An arginine on a loop of our target, a Barwin domain-containing protein from Cryptococcaceae, gives this site a distinctive positive charge beside strands rich in aromatic side chains. Our binder is an antibody Fv. The structures are computed, and every verdict on binding is a prediction from a modeled interface, not a measurement.

Here is the target: MFTKAIFATLAALSVVSAAPSFEKRDDSQGTATYYTASGVGACGSTISDSDYIVAMNAAQYDSSVCNKQIWTWNAATQRLAFATVVDLCPSCSSGDLDLSTSLFSYLSDGNLDQGVFDVKWGFA

And here is the starting design: VH: QVQLVQSGAEVKKPGSSVKVSCKASGYTSTDYFISWVRQAPGQGLEYLGIIHPHNGLTNYNEKFKGRVTITADKSTSTAYMELSSLRSEDTAVYYCARVAYDPEYDSFGMDVWGQGTMVTVSS VL: DVVMTQSPLSLPVTLGQPASISCRSSQSVLDSDGDTYLYWFQQRPGQSPRRLIYKVSNRVSGVPDRFSGSGSGTDFTLKISRVEAEDVGVYYCMQDLYKPLTFGQGTKLEIK

Backbone model:
């Protein structure tokens, strides 16, 4: 998905351009947990626990990350998935994500009982 | 054994479209991303886009957005890339490749590639 | 996009002689974490590409020690100390710091 580079370019139009810098890969890592995702998320849309969605930790969240696609990777299973940022996890530490139950289940090979796993992630 | 097998070569007229298939075997195809890359004669490899076949989510190189559509059919373990409004500069070999995150190398790896599909656009 | 430029594009080499392939990026691929996200791939005839070198100079497991990578900033080199018949193929550099990831044009290595 990526009309977002266009938006970043448009935001820079009011000044004499420095050489445009392309979007840098900026990987994060932390702990994934899960929650029953429902209702209206912090990004303003109705969310469903059956979708691959995340609540972002407070240190890395602001409205500009809403509806952005991230890749997520479970170190223990080596499973990889795209997910969408739709919500805020105020209690999560920097690098952490709170996943919909469906996404956690996919990345953990169905092992919800572990409750947590080590996640690596980044914007697509 | 892990394989990606692509559809055969195509000759197309300008303004038409092409749809290239990529059939996966030897692994659980919904567990990996599939990317599409092309190489025009005398040029480097150029990334077109990527799909997660499990949920159909895609990400495209902005250069091709609006002309490229990547889809997957889970029941046949086959991904597809369709490029529309073809021009002569779209003449290239088109590859699909399986993508995994490789923590040892700290990189997304294209670890298995299809054999390539030559697409020639000529009047 | 970050442009990766290889030279030469065609490299005929006598068996047992060294080979050197150059790759230049249009901007630095050094990250603030101190790592340089520059990779080399080999594609033998009729085979899928495989990774040879990661992060400039680190050999992938199983890659012979006659392959080495070096460089910094925007200028990188892949060297083969003594070319063997099995080294025939196309070699690509790639950067994976900036989106989208981008490849060089490839260098076709042939036995002369």
């Amino acid at each position: 998905m990526f009309t977002k580079a266009i938006f970043a370019t448009l935001a820079a139009l009011s000044v004499v351009s420095a050489a445009p810098s392309f979007e840098k890969r900026d990987d994060s890592q932390g702990t994934a947990t899960y929650y029953t995702a429902s209702g209206v998320g912090a990004c303003g849309s109705t969310i469903s626990d059956s979708d691959y969605i995340v609540a972002m930790n407070a240190a890395q969240y602001d409205s500009s990350v809403c509806n952005k696609q991230i890749w997520t990777w479970n170190a223990a299973t080596q499973r990889l998935a795209f997910a969408t940022v739709v919500d805020l996890c105020p209690s999560c530490s920097s690098g952490d994500l709170d996943l919909s139950t469906s996404l956690f289940s996919y990345l953990s090979d169905g092992n919800l009982d572990q409750g947590v796993f080590d996640v690596k992630w980044g914007f697509a | 054994q892990v394989q990606l097998v692509q559809s055969g070569a195509e000759v197309k007229k300008p303004g038409s479209s092409v749809k290239v298939s990529c059939k996966a075997s030897g692994y659980t195809s919904t567990d990996y991303f599939i990317s599409w890359v092309r190489q025009a004669p005398g040029q480097g490899l150029e990334y077109l886009g990527i799909i997660h076949p499990h949920n159909g989510l895609t990400n495209y190189n902005e250069k091709f957005k609006g002309r490229v559509t990547i889809t997957a059919d889970k029941s046949t373990s086959t991904a597809y890339m369709e490029l529309s409004s073809l021009r002569s500069e779209d003449t290239a070999v088109y590859y699909c490749a399986r993508v995994a995150y490789d923590p040892e190398y700290d990189s997304f790896g294209m670890d298995v590639w299809g054999q390539g599909t030559m697409v020639t656009v000529s009047s | 996009d970050v442009v990766m430029t290889q030279s030469p594009l065609s490299l005929p080499v006598t068996l047992g002689q060294p080979a050197s392939i150059s790759c230049r990026s249009s901007q630095s691929v050094l990250d603030s974490d101190g790592d340089t996200y520059l990779y080399w791939f080999q594609q033998r005839p009729g085979q899928s590409p495989r990774r040879l070198i990661y992060k400039v100079s680190n050999r992938v497991s199983g890659v012979p020690d006659r392959f080495s990578g070096s460089g910094s900033g925007t200028d990188f080199t892949l060297k083969i100390s003594r070319v063997e018949a099995e080294d025939v193929g196309v070699y690509y550099c790639m950067q994976d710091l900036y989106k989208p990831l981008t490849f060089g044009q490839g260098t076709k290595l042939e036995i002369k």

Numbering runs sequentially along each chain. Binder residues carry VH or VL, and all others belong to the target. We compare each mutant with the working design, the best so far.

## Mutant 1

If we substitute N to W at VH position 59 and L to S at VL position 97, predicted binding is poorer. The tryptophan gains packing against F82 and A124, but the serine gives up packing against K24. The pose shifts, and VL D31 loses its salt bridge to K24. Either substitution could be responsible.

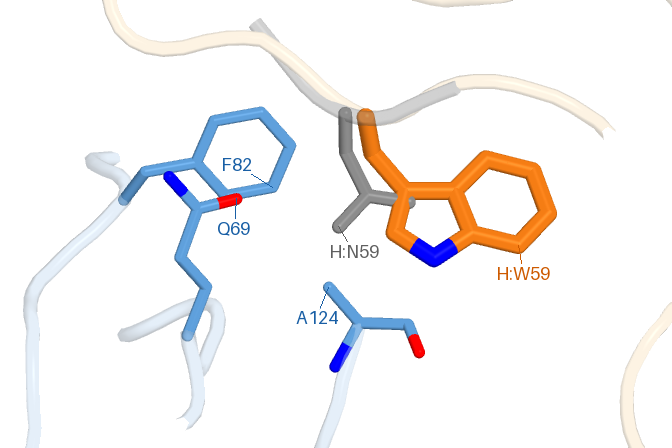
N to W at VH position 59, old side chain gray and new orange, with target Q69, F82 and A124 in blue. Throughout, dashed lines are the polar contacts of just the one model drawn; the text goes by what most predictions agree on, which may be fewer bonds.

## Mutant 2

Benchmarked against the working design, D to E at VH position 106 with K to H at VL position 99 ranks lower for predicted binding. The aspartate's salt bridges to R25 and K120 disappear, as does the lysine's to E23. In the shifted pose, the histidine lies against T9 and L13. Lost charge pairing is a plausible cause.

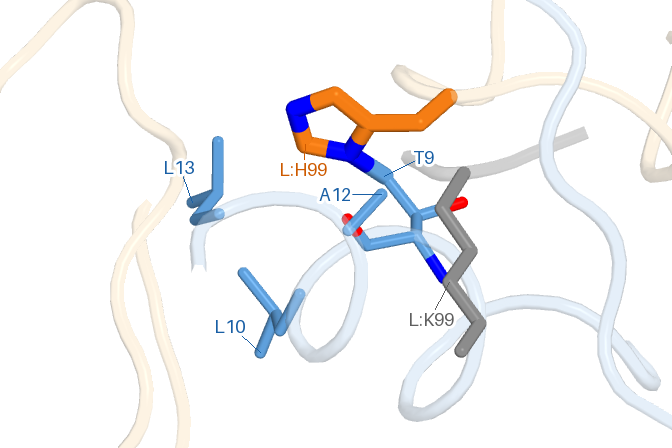
K to H at VL position 99, with target T9 and L13.

## Mutant 3

Substituting T to Q at VH position 58 seems to do little for predicted binding. Where threonine grazes Q69, glutamine hydrogen-bonds to it through its own backbone in a shifted pose. An added contact need not mean a gain.

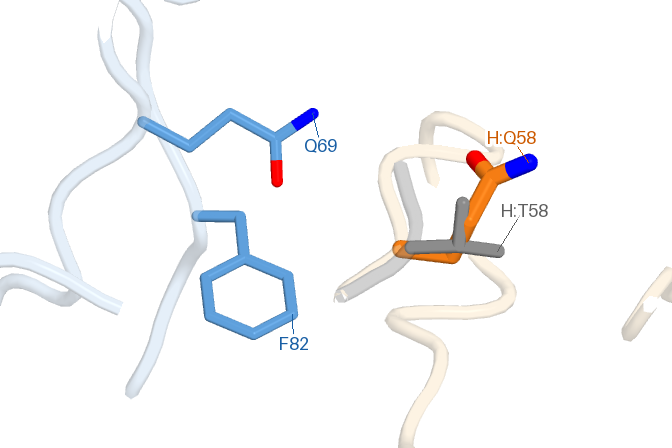
T to Q at VH position 58, with target Q69 and F82.

## Mutant 4

Once we substitute Y to F at VL position 98, the modeled interaction is about as strong as before. Both rings rest against F22 and K24, suggesting that the hydroxyl is dispensable.

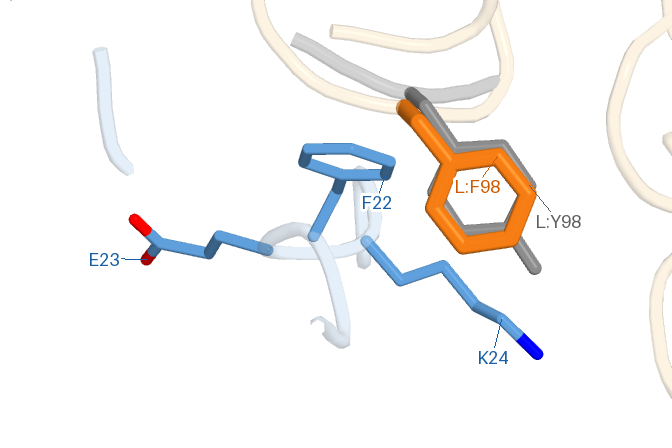
Y to F at VL position 98, with target F22, E23 and K24.

## Mutant 5

In VH, D to W at position 31 with Y to D at position 101 is predicted to render the binder far less potent. Originally, VH D31 pairs with R79, while VH Y101 lies against W73 and K120. The mutant cannot be placed reliably, so its contacts are unknown.

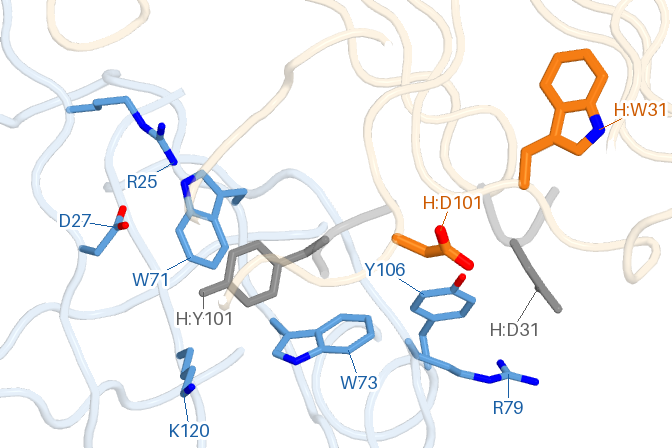
D to W at VH position 31 and Y to D at 101, with target W73, R79 and K120.

## Mutant 6

In terms of predicted binding, Y to L at VH position 101 with F to L at VH position 108 is a large step backward. Again the pose is uncertain. The original rings cover W71, W73 and L80, a surface that smaller leucines may fit poorly.

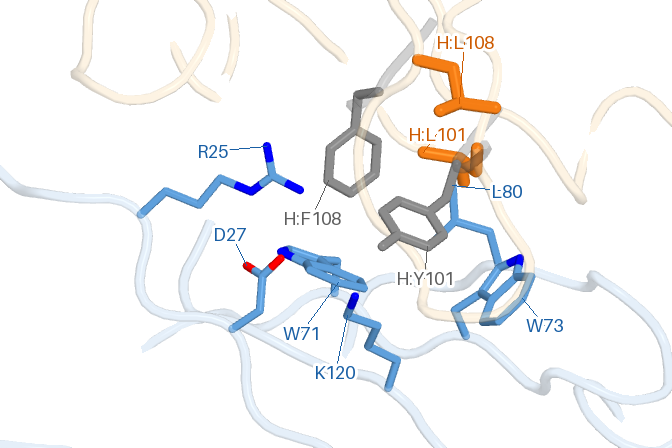
Y to L at VH position 101 and F to L at 108, overlaid on the earlier pose with target W71, W73 and L80.

## Mutant 7

If we substitute N to I at VH position 59 and L to Y at VL position 97, binding is expected to be better. Isoleucine settles against Q69, F82 and A124, which asparagine only brushes. Tyrosine keeps leucine's contacts and adds packing against R25. Together they seem to outweigh the loss of the VL D31 salt bridge to K24 as the pose shifts. This mutant replaces the start as our working design.

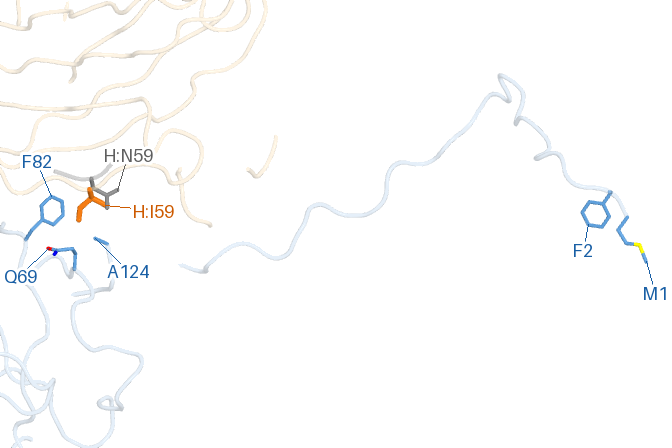
N to I at VH position 59, with target Q69, F82 and A124.

## Mutant 8

Benchmarked against the working design, S to D at VH position 107 ranks far higher for predicted binding. Serine scarcely reaches R25, whereas aspartate forms a salt bridge with it. That pairing probably drives the gain, even though VH D31 loses its bridge to R79. We keep this substitution.

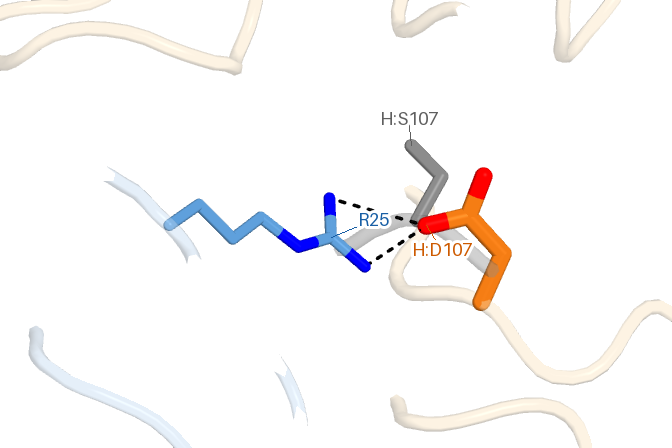
S to D at VH position 107, with target R25.

## Mutant 9

In VH, H to D at position 52 with Y to E at position 105 seems to help predicted binding. The aspartate trades histidine's contacts with A81 and Y106 for a hydrogen bond to the F82 backbone, and VH N55 gains one too. Neither residue at VH position 105 makes steady contact, which points toward VH D52 without proving it. We carry both forward.

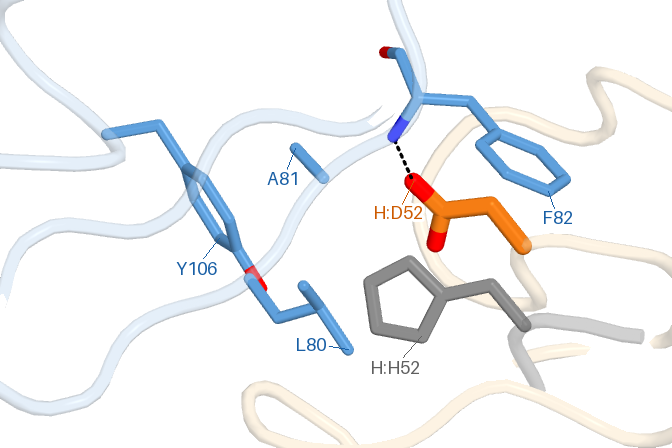
H to D at VH position 52, with target A81, F82 and Y106.

## Mutant 10

Once we substitute T to H at VL position 102, the predicted interaction is essentially preserved. Neither residue touches the target consistently, and the working design stands.

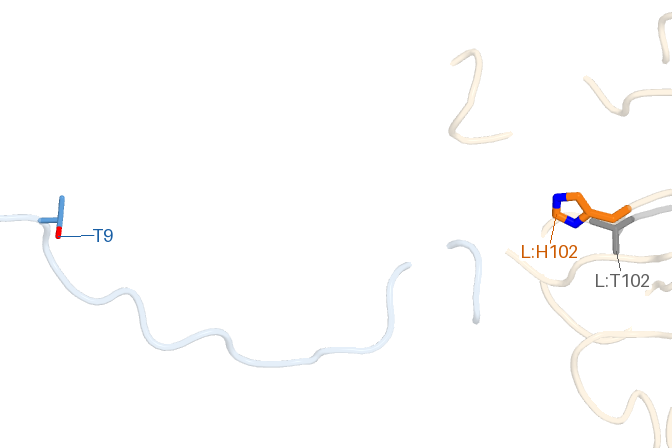
T to H at VL position 102, with target T9.

## Mutant 11

In VH, H to Y at position 54 with D to S at position 107 is expected to make the binder less potent. Tyrosine still sits against Y52 and Y106 but lacks histidine's hydrogen bond to Y52. Serine surrenders the R25 salt bridge, a likely cost given mutant 8, and VH D106 loses its bridge to K120.

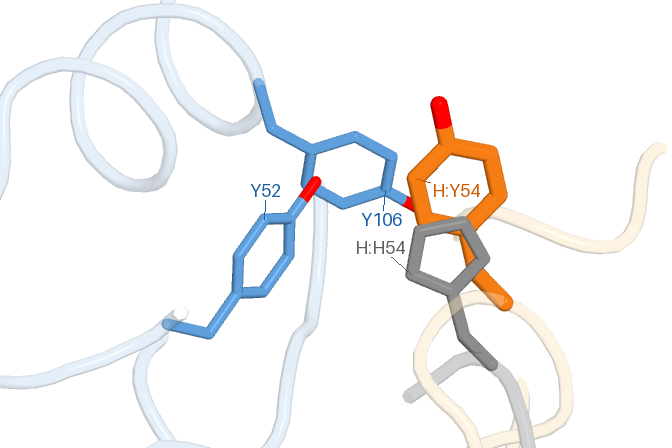
H to Y at VH position 54, with target Y52 and Y106.

## Mutant 12

For predicted binding, D to N at VH position 52 with Y to M at VL position 97 is a major setback. Methionine retains tyrosine's contacts with K24 and R25. Asparagine still touches F82, but both it and VH N55 lack the earlier hydrogen bonds to that backbone, which may explain the drop.

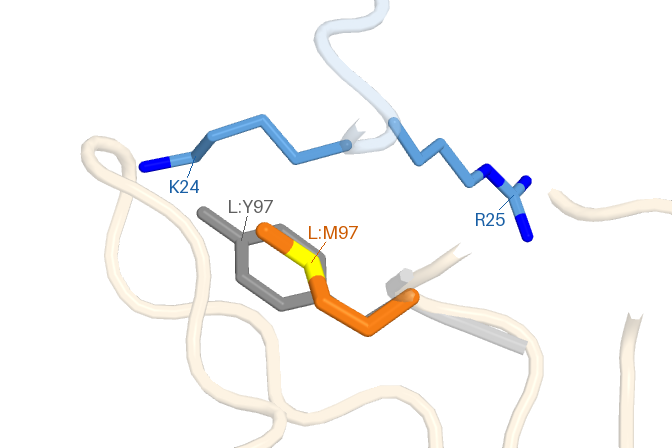
Y to M at VL position 97, with target K24 and R25.

## Mutant 13

If we substitute T to R at VH position 30, predicted binding is comparable. Threonine's backbone hydrogen bond to Y106 goes, and arginine merely skims Q78. VH D31 regains its bridge to R79, perhaps compensating. We keep threonine.

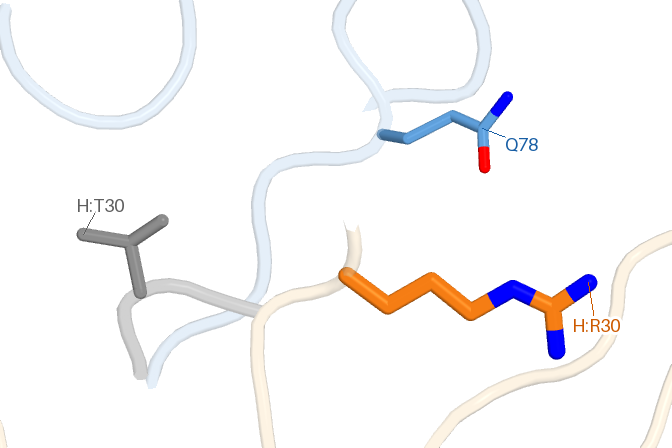
T to R at VH position 30, with target Q78.

## Mutant 14

Against the working design, D to N at VH position 52 with I to N at VH position 59 ranks far lower for predicted binding. The first removes a hydrogen bond to the F82 backbone, and the second removes packing against Q69, F82 and A124. Mutant 12 shares VH N52, which casts suspicion on it, but neither mutant isolates it.

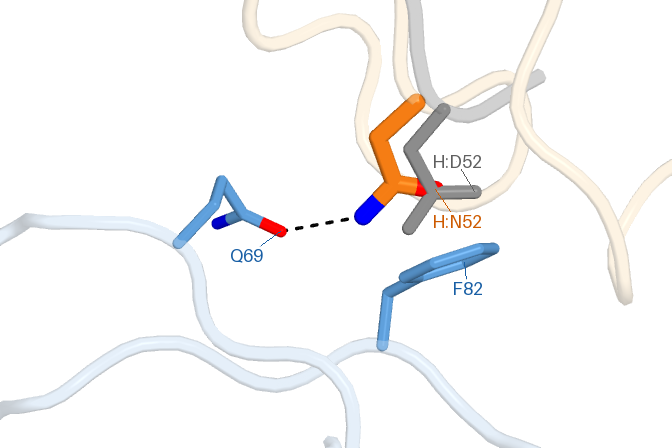
D to N at VH position 52, with target Q69 and F82.

## Mutant 15

In VH, F to Y at position 33 with N to I at position 55 seems to hurt predicted binding badly. Tyrosine keeps phenylalanine's packing and adds hydrogen bonds to the A81 and F82 backbone. Isoleucine touches Y52 and F82 but cannot make asparagine's side-chain hydrogen bond to the F82 backbone. These mixed changes do not readily explain so large a fall.

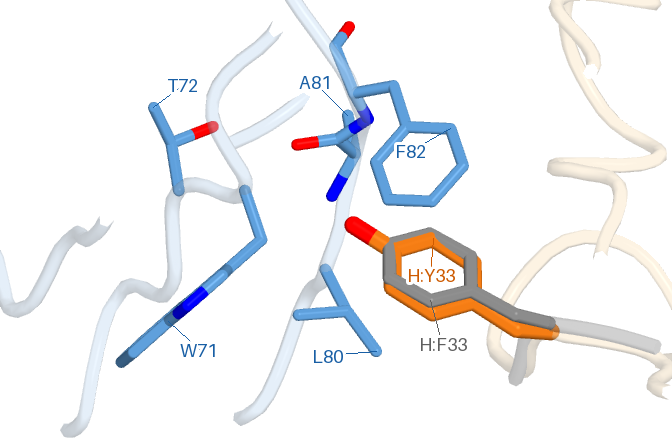
F to Y at VH position 33, with target W71, A81 and F82.

## What the target wants

Our best design is mutant 9, predicted to bind far better than the start. It carries VH D52, I59, E105 and D107, plus VL Y97.

Its sequence is: VH: QVQLVQSGAEVKKPGSSVKVSCKASGYTSTDYFISWVRQAPGQGLEYLGIIDPHNGLTIYNEKFKGRVTITADKSTSTAYMELSSLRSEDTAVYYCARVAYDPEEDDFGMDVWGQGTMVTVSS VL: DVVMTQSPLSLPVTLGQPASISCRSSQSVLDSDGDTYLYWFQQRPGQSPRRLIYKVSNRVSGVPDRFSGSGSGTDFTLKISRVEAEDVGVYYCMQDYYKPLTFGQGTKLEIK

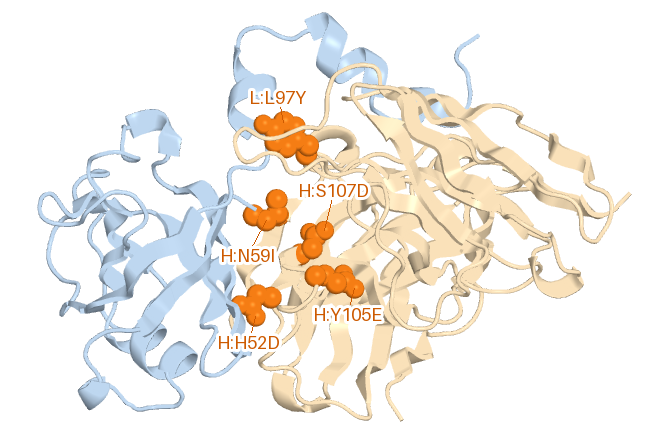
The final complex, target pale blue and binder pale orange, with side chains that differ from the start as orange spheres.

The predictions favor acidic side chains around R25. VH D107 has the clearest support, and it joins VL D96 there while VL Y37 and Y97 pack against the arginine. Around F82, they favor hydrogen bonds to the backbone from VH D52 and N55, with hydrophobic packing from VH F33 and I59, though this evidence comes from paired substitutions.

They also favor retaining aromatic VH Y101 and F108 against the target's tryptophans, VH H54 beside Y52, acidic VH D106 beside K120, and VL K99 beside E23. They disfavor combinations that strip away those rings, break salt bridges to R25, or remove the polar partners of the F82 backbone.